Client: The target is a STAS domain-containing protein: MLPLTDRPGWRAAGEISLLTRPAWERTLDRLARSDEETCHLELSAVTFVDVAGVSALAMTAQGLPQGRRIVLEEPPDTLRRVLDMFWPDLLSVEVMGR

The starting nanobody is: QVQLVESGGGMVQPGGSLRLSCAASGFSFLLSPMSWVRRAPGKGPEWVSTIVGLGGNAYYADSVKGRFTISRDNAKNTLYLQMNSLKPEDTALYYCARVFVDRDLGLTYDYWGQGTQVTVSS

Predicted complex (target, then binder):
């Protein structure tokens, strides 16, 4: 969980699963408390996300004030598929890249 | 240890109602999408409904839309299925199941309850 240098947000790497969930939730909490209108999550180095990890992200996004957005950069396919299946109307989340 | 325990089944006349419950323990219930799946006599499993965590997005099989309502109480770690306007074809063993992402198979279920029997007969 490293801060990005050129835009508001964080970079994650490895797996988002039960063992790493506390770190993932801390990153999401920081993102939710940011005053930035748009925050970025750079995910190109993330190799796996379990459904609980995707749920935590979706719930964080649902709790954001209107007008706030999260941009997911290069998420794993499983993250995109789970979001599309269970949270298709989550307007505060934008996916960039593949 | 993950446990799922269904209850609330029984015998009911066509047009009747039942409310099924599923008590969950051993995992983060709030973060887990949960499903009801049923098995009619001599048939394979049939997906009935799924609900995601907070925010309440709920999804239904066409055969139960408008008649069944899935809900959850995250404070009590309990999943519910309200079944109205029951028909004989709703007769089945009803299971609650936890949604899981398999690295190879994608979305599946990794834990199931014992099931609760619903019988709809005139």
């Amino acid at each position: 969980m490293l801060p990005l240098t050129d835009r508001p947000g964080w970079r994650a790497a490895g797996e988002i699963s039960l063992l790493t969930r506390p770190a993932w939730e801390r990153t999401l909490d920081r993102l939710a408390r940011s005053d930035e209108e748009t925050c970025h999550l750079e995910l190109s180095a993330v190799t796996f996300v379990d459904v609980a990890g995707v749920s935590a992200l979706a719930m964080t996004a649902q709790g954001l004030p209107q007008g706030r957005r999260i941009v997911l950069e290069e998420p794993p396919d499983t993250l995109r598929r789970v979001l599309d299946m269970f949270w298709p109307d989550l307007l505060s989340v934008e996916v960039m890249g593949r | 240890q993950v446990q799922l325990v269904e209850s609330g089944g029984g015998m009911v006349q066509p047009g009747g109602s039942l409310r099924l419950s599923c008590a969950a323990s051993g995992f983060s219930f709030l973060l887990s999408p949960m499903s009801w799946v049923r098995r009619a006599p001599g048939k394979g499993p049939e997906w009935v409904s799924t609900i995601v965590g907070l925010g309440g997005n709920a999804y239904y099989a066409d055969s139960v839309k408008g008649r069944f309502t899935i809900s959850r109480d995250n404070a009590k770690n309990t999943l519910y299925l309200q079944m109205n306007s029951l028909k004989p074809e709703d007769t089945a063993l009803y299971y609650c199941a936890r949604v899981f992402v398999d690295r190879d198979l994608g979305l599946t279920y990794d834990y199931w309850g014992q099931g609760t029997q619903v019988t709809v007969s005139s």

Consultant: All structures and outcomes here are computed rather than measured, with each effect drawn from a comparison of predicted interfaces.

Client: Numbering sequentially along each chain, what does L54->I in the binder's CDR2 do?

Consultant: Predicted affinity is lower than for the starting design. L54 rests against the target's M59, whereas the isoleucine design has no reliable bound pose. Both side chains are hydrophobic and equal in size, so isoleucine's branching next to the backbone may be the difficulty.

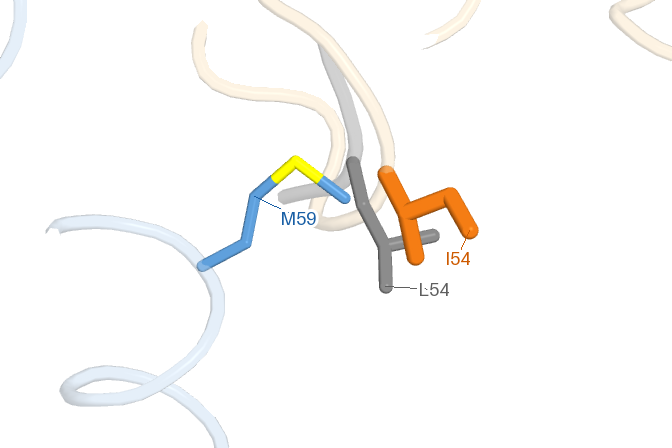
L54->I is shown near target M59, with the old side chain gray, the new one orange and target residues blue. Only one of the repeated predictions is pictured each time, with dashes for its possible hydrogen bonds; only those that persist from model to model count as bonds in the text.

Client: What about R103->N in CDR3?

Consultant: It underperforms the start in silico. R103 forms a salt bridge with target E15 and lies against target F48. Asparagine is shorter and neutral, so it cannot supply that charge pairing. This is a likely cause, although the new complex is too uncertain to inspect.

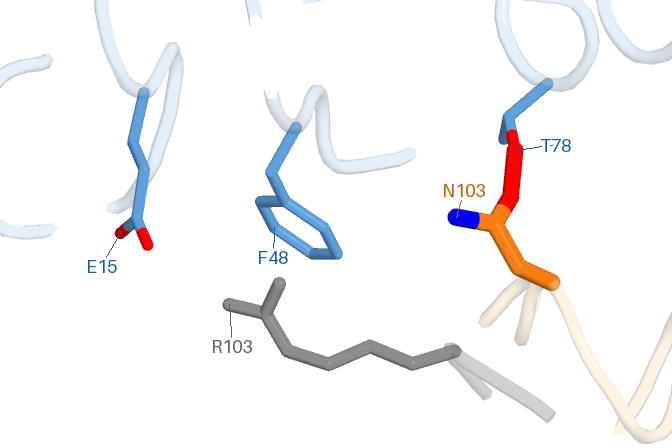
R103->N is shown with target E15, F48 and T78.

Client: How does Y59->D in CDR2 fare?

Consultant: It is predicted to destabilize the complex. Y59 both packs against target F86 and hydrogen-bonds to its backbone. No dependable pose emerges with aspartate, but trading an aromatic ring for a small charged group plausibly leaves this hydrophobic spot poorly covered.

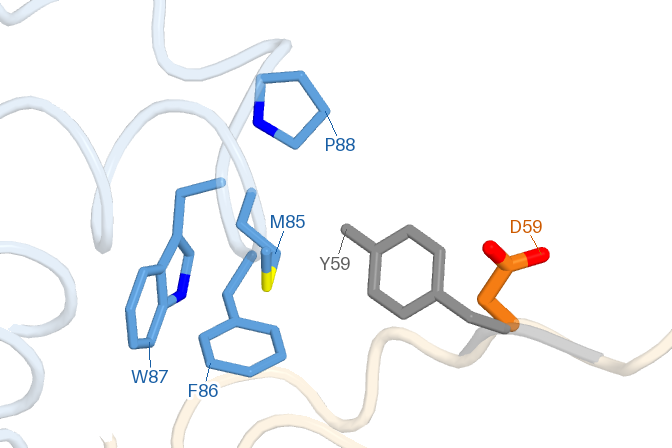
Y59->D is laid onto the earlier design's pose, beside target M85, F86, W87 and P88.

Client: And L31->F in CDR1 together with R103->I?

Consultant: The pair has lower predicted affinity than the start. L31 nestles against A52, S55 and A56 on a target helix, with a backbone hydrogen bond to S55. The new design cannot be placed with confidence. Phenylalanine may crowd that helix, and isoleucine cannot pair with target E15, but their effects are not separable here.

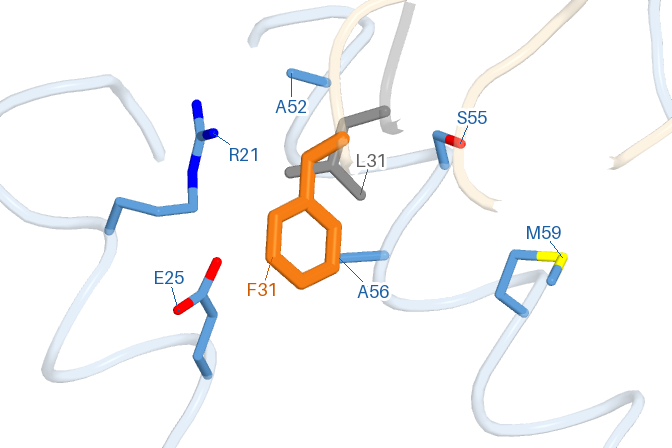
L31->F is shown with target R21, E25, A52, S55, A56 and M59.

Client: What happens with L31->Y alone?

Consultant: This design underperforms in silico, so the start remains the current lead. Leucine's fit against target A52, S55 and A56 gives way to an unresolved binding mode. My inference is that a rigid, polar-tipped ring suits this helix face less well than an aliphatic side chain.

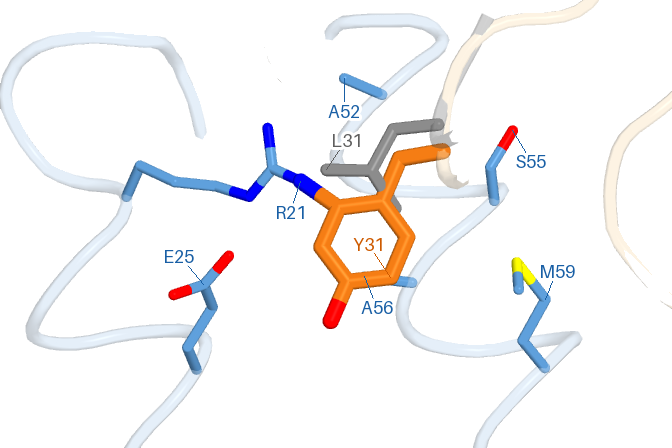
L31->Y is shown with target R21, E25, A52, S55, A56 and M59.

Client: What does G106->E in CDR3 do?

Consultant: Predicted affinity is higher, and this becomes the current lead. Neither glycine nor glutamate touches the target consistently. Elsewhere, binder L105 gains contact with target T78 and R81, binder V101 trades target F48 for V82, and binder T50 leaves target F86. Replacing a flexible glycine may favor a different loop shape, making the benefit indirect.

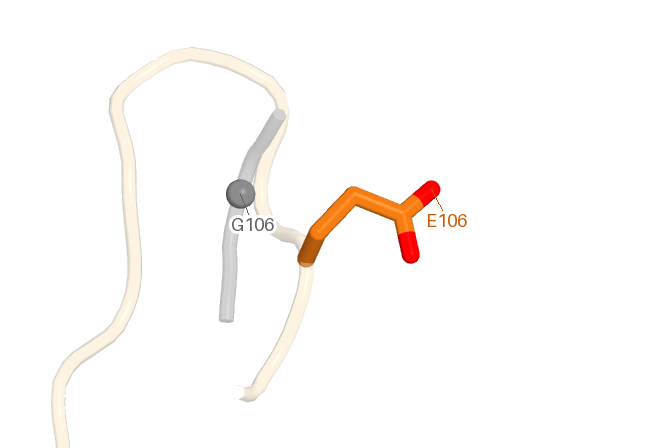
G106->E is shown with no target residue close enough to be drawn.

Client: With E106 carried forward, how does L31->W compare?

Consultant: Its predicted affinity is far lower than the current lead's. Where leucine fits against target A52, S55 and A56, tryptophan yields no trustworthy pose. Taken with the tyrosine design, this suggests that the site has little room for a bulky aromatic ring.

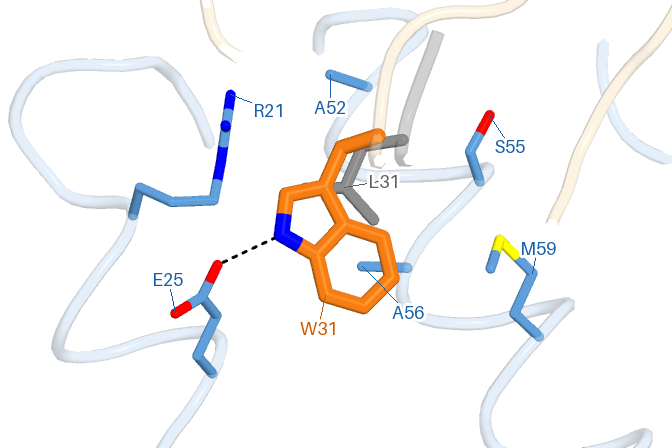
L31->W is shown with target R21, E25, A52, S55, A56 and M59.

Client: What is the result of R103->F?

Consultant: It underperforms the current lead in silico. Arginine's salt bridge to target E15 and its packing against target F48 both disappear, and phenylalanine finds no lasting partner. Having an aromatic neighbor on the target evidently does not guarantee that a new ring will stack against it.

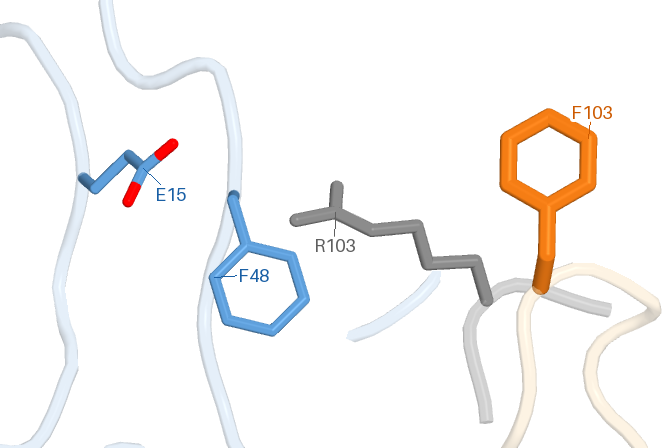
R103->F is shown with target E15 and F48.

Client: And V52->F in CDR2?

Consultant: That replacement is predicted to destabilize the complex severely. V52 sits against the target's F86 and W87, while the phenylalanine design has no convincing docked arrangement. A compact valine probably fills the space beside those rings already, leaving too little for another.

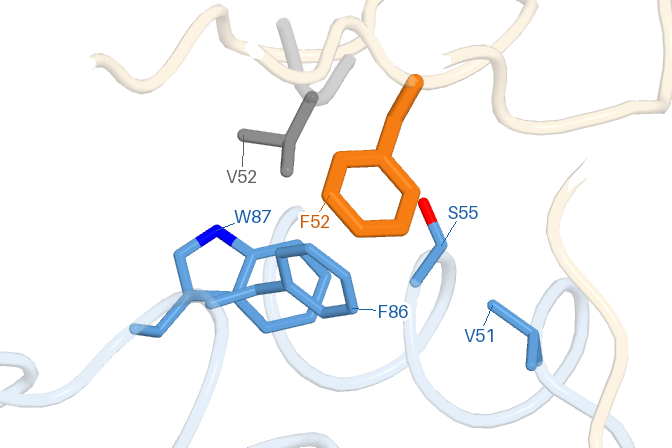
V52->F is shown with target V51, S55, F86 and W87.

Client: Suppose L31->F is combined with L105->R in CDR3?

Consultant: Predicted affinity is much lower. In the current lead, L31 meets the target helix around S55, and L105 touches target T78 and R81. The new pose is uncertain. Crowding at binder position 31 and repulsion between the new arginine and target R81 are both plausible, but neither is isolated.

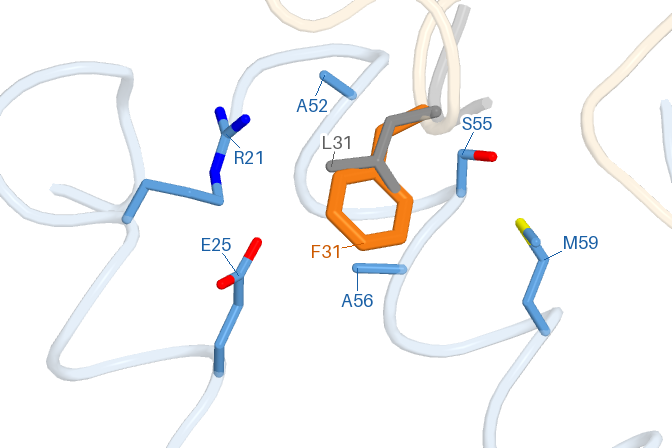
L31->F is shown with target R21, E25, A52, S55, A56 and M59.

Client: What about L105->A by itself?

Consultant: It outperforms in silico by a wide margin and becomes the current lead. Leucine lies against target T78 and R81, whereas alanine meets D77 and T78. Binder V101 also picks up target F48 and D50, and binder T50 returns to target F86. The smaller side chain may let CDR3 settle closer, improving packing beyond its own position.

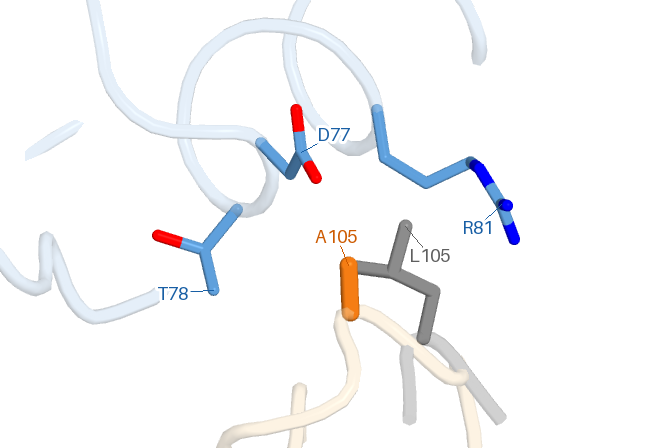
L105->A is shown with target D77, T78 and R81.

Client: Building on A105 and E106, what do V101->L and E106->I in CDR3 do together?

Consultant: They are predicted to destabilize the complex greatly. V101 touches target F48, D50, V51, T78 and V82, but leucine keeps only V51 and V82. Position 106 still has no stable contact. Binder T50, A105 and L107 also lose target F86, D77 and R81, respectively. The longer leucine may wedge the loop away, though losing glutamate could also alter its shape.

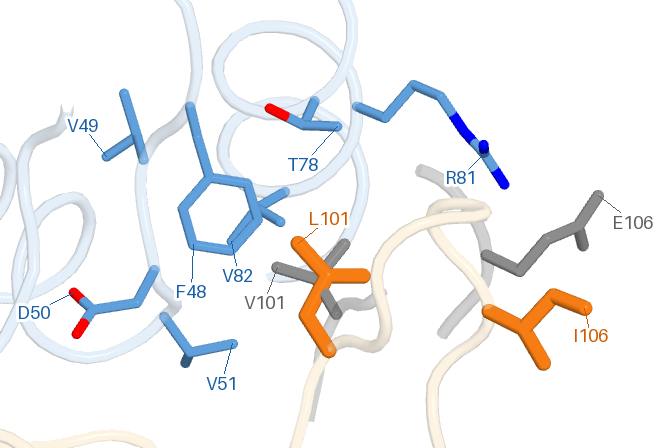
V101->L and E106->I are shown with target F48, V49, D50, V51, T78, R81 and V82.

Client: How does L54->I behave in the current lead?

Consultant: Predicted affinity is lower here too. Isoleucine keeps leucine's contact with target M59, while target R81 gains a salt bridge to binder E106 and loses its packing with binder L107. These contacts do not clearly explain the decline, and they show that an added salt bridge need not mean a better design.

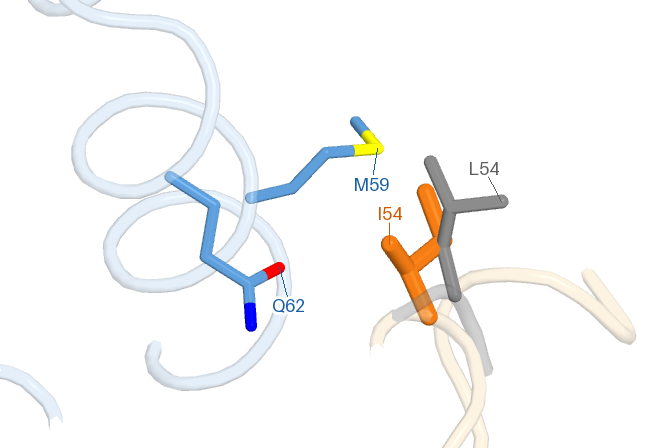
L54->I is shown with target M59 and Q62.

Client: What comes of S32->Y in CDR1 with T50->A in CDR2?

Consultant: Together they are predicted to stabilize the complex, and both join the current lead. S32 has no regular partner, whereas tyrosine reaches target A52. T50 packs against target F86, which alanine only grazes. The ring may add useful buried surface, or alanine may ease crowding, but neither replacement can be credited alone.

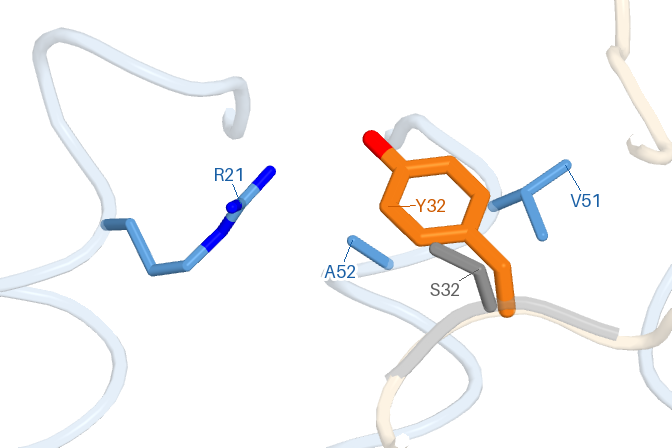
S32->Y is shown with target R21, V51 and A52.

Client: And N57->V in CDR2 with R103->T?

Consultant: This design underperforms the current lead in silico. N57 hydrogen-bonds to the backbone of target F86, while valine lacks a polar group and hardly reaches that residue. Threonine keeps arginine's contact with target F48 but loses the salt bridge to E15. Either missing polar interaction could account for the drop.

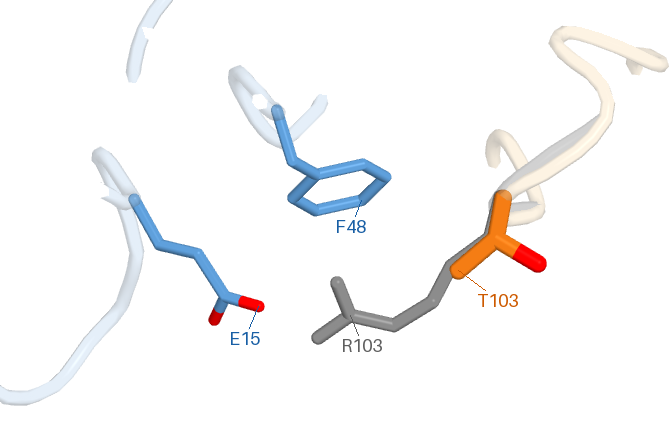
R103->T is shown with target E15 and F48.

Client: What does L54->F change?

Consultant: Predicted affinity is essentially unchanged, so the current lead keeps leucine. Phenylalanine retains the contact with target M59 and extends to Q62, and binder L31 gains packing against target S55. The position appears to have room for a ring, but the extra contact brings no clear advantage.

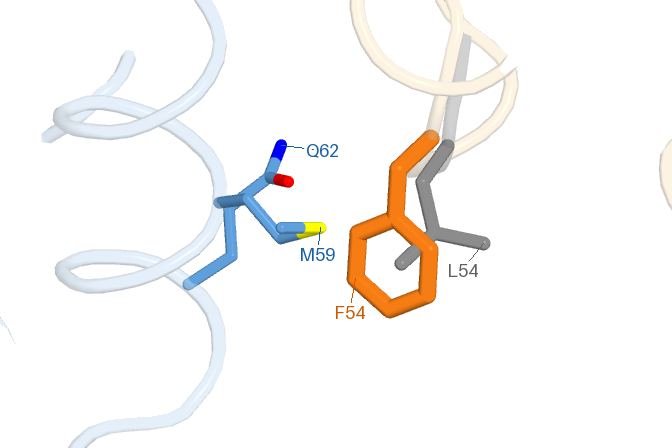
L54->F is shown with target M59 and Q62.

Client: How does P33->L in CDR1 turn out?

Consultant: It lowers predicted affinity. Proline lies against target V51 and F86, and leucine keeps both while adding W87. However, binder V99 loses target F86, and binder L107 loses target R81. The larger side chain may displace CDR3, or CDR1 may miss proline's rigidity.

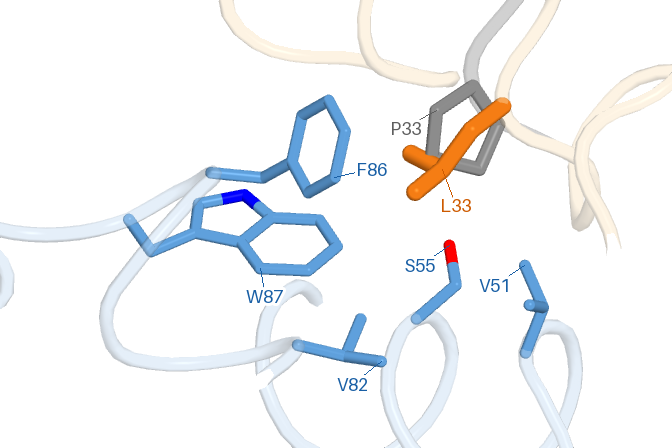
P33->L is shown with target V51, S55, V82, F86 and W87.

Client: Which design is best overall?

Consultant: The one carrying S32->Y, T50->A, L105->A and G106->E. Its interface is confidently modelled, and its predicted affinity is far higher than the start's.

Its sequence is: QVQLVESGGGMVQPGGSLRLSCAASGFSFLLYPMSWVRRAPGKGPEWVSAIVGLGGNAYYADSVKGRFTISRDNAKNTLYLQMNSLKPEDTALYYCARVFVDRDAELTYDYWGQGTQVTVSS

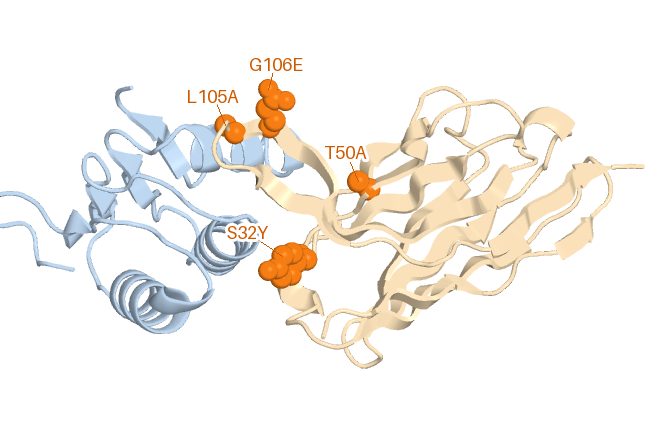
The whole final complex is shown with the target pale blue, the binder pale orange and side chains that differ from the start as orange spheres.

Client: So what does this target want from a binder?

Consultant: The predictions favor a closely fitted hydrophobic surround for target F86, built from binder P33, V52, Y59, V99 and L107, with N57 and Y59 hydrogen-bonding to its backbone. Along the target helix from A52 to M59, they favor leucine at binder position 31 and leucine or phenylalanine at 54, with L30 also covering M59. Binder Y32 and A50 are supported only as a pair.

In CDR3, they favor arginine at 103 to pair with target E15, a small alanine at 105, and glutamate over glycine at 106. A compact valine at 101 makes broad contact and is probably worth keeping.

They argue against large aromatics at binder positions 31 and 52, isoleucine at 54, leucine at 33, aspartate at 59 and loss of the positive charge at 103. On this surface, side chains that let the loops sit close appear to matter more than added bulk.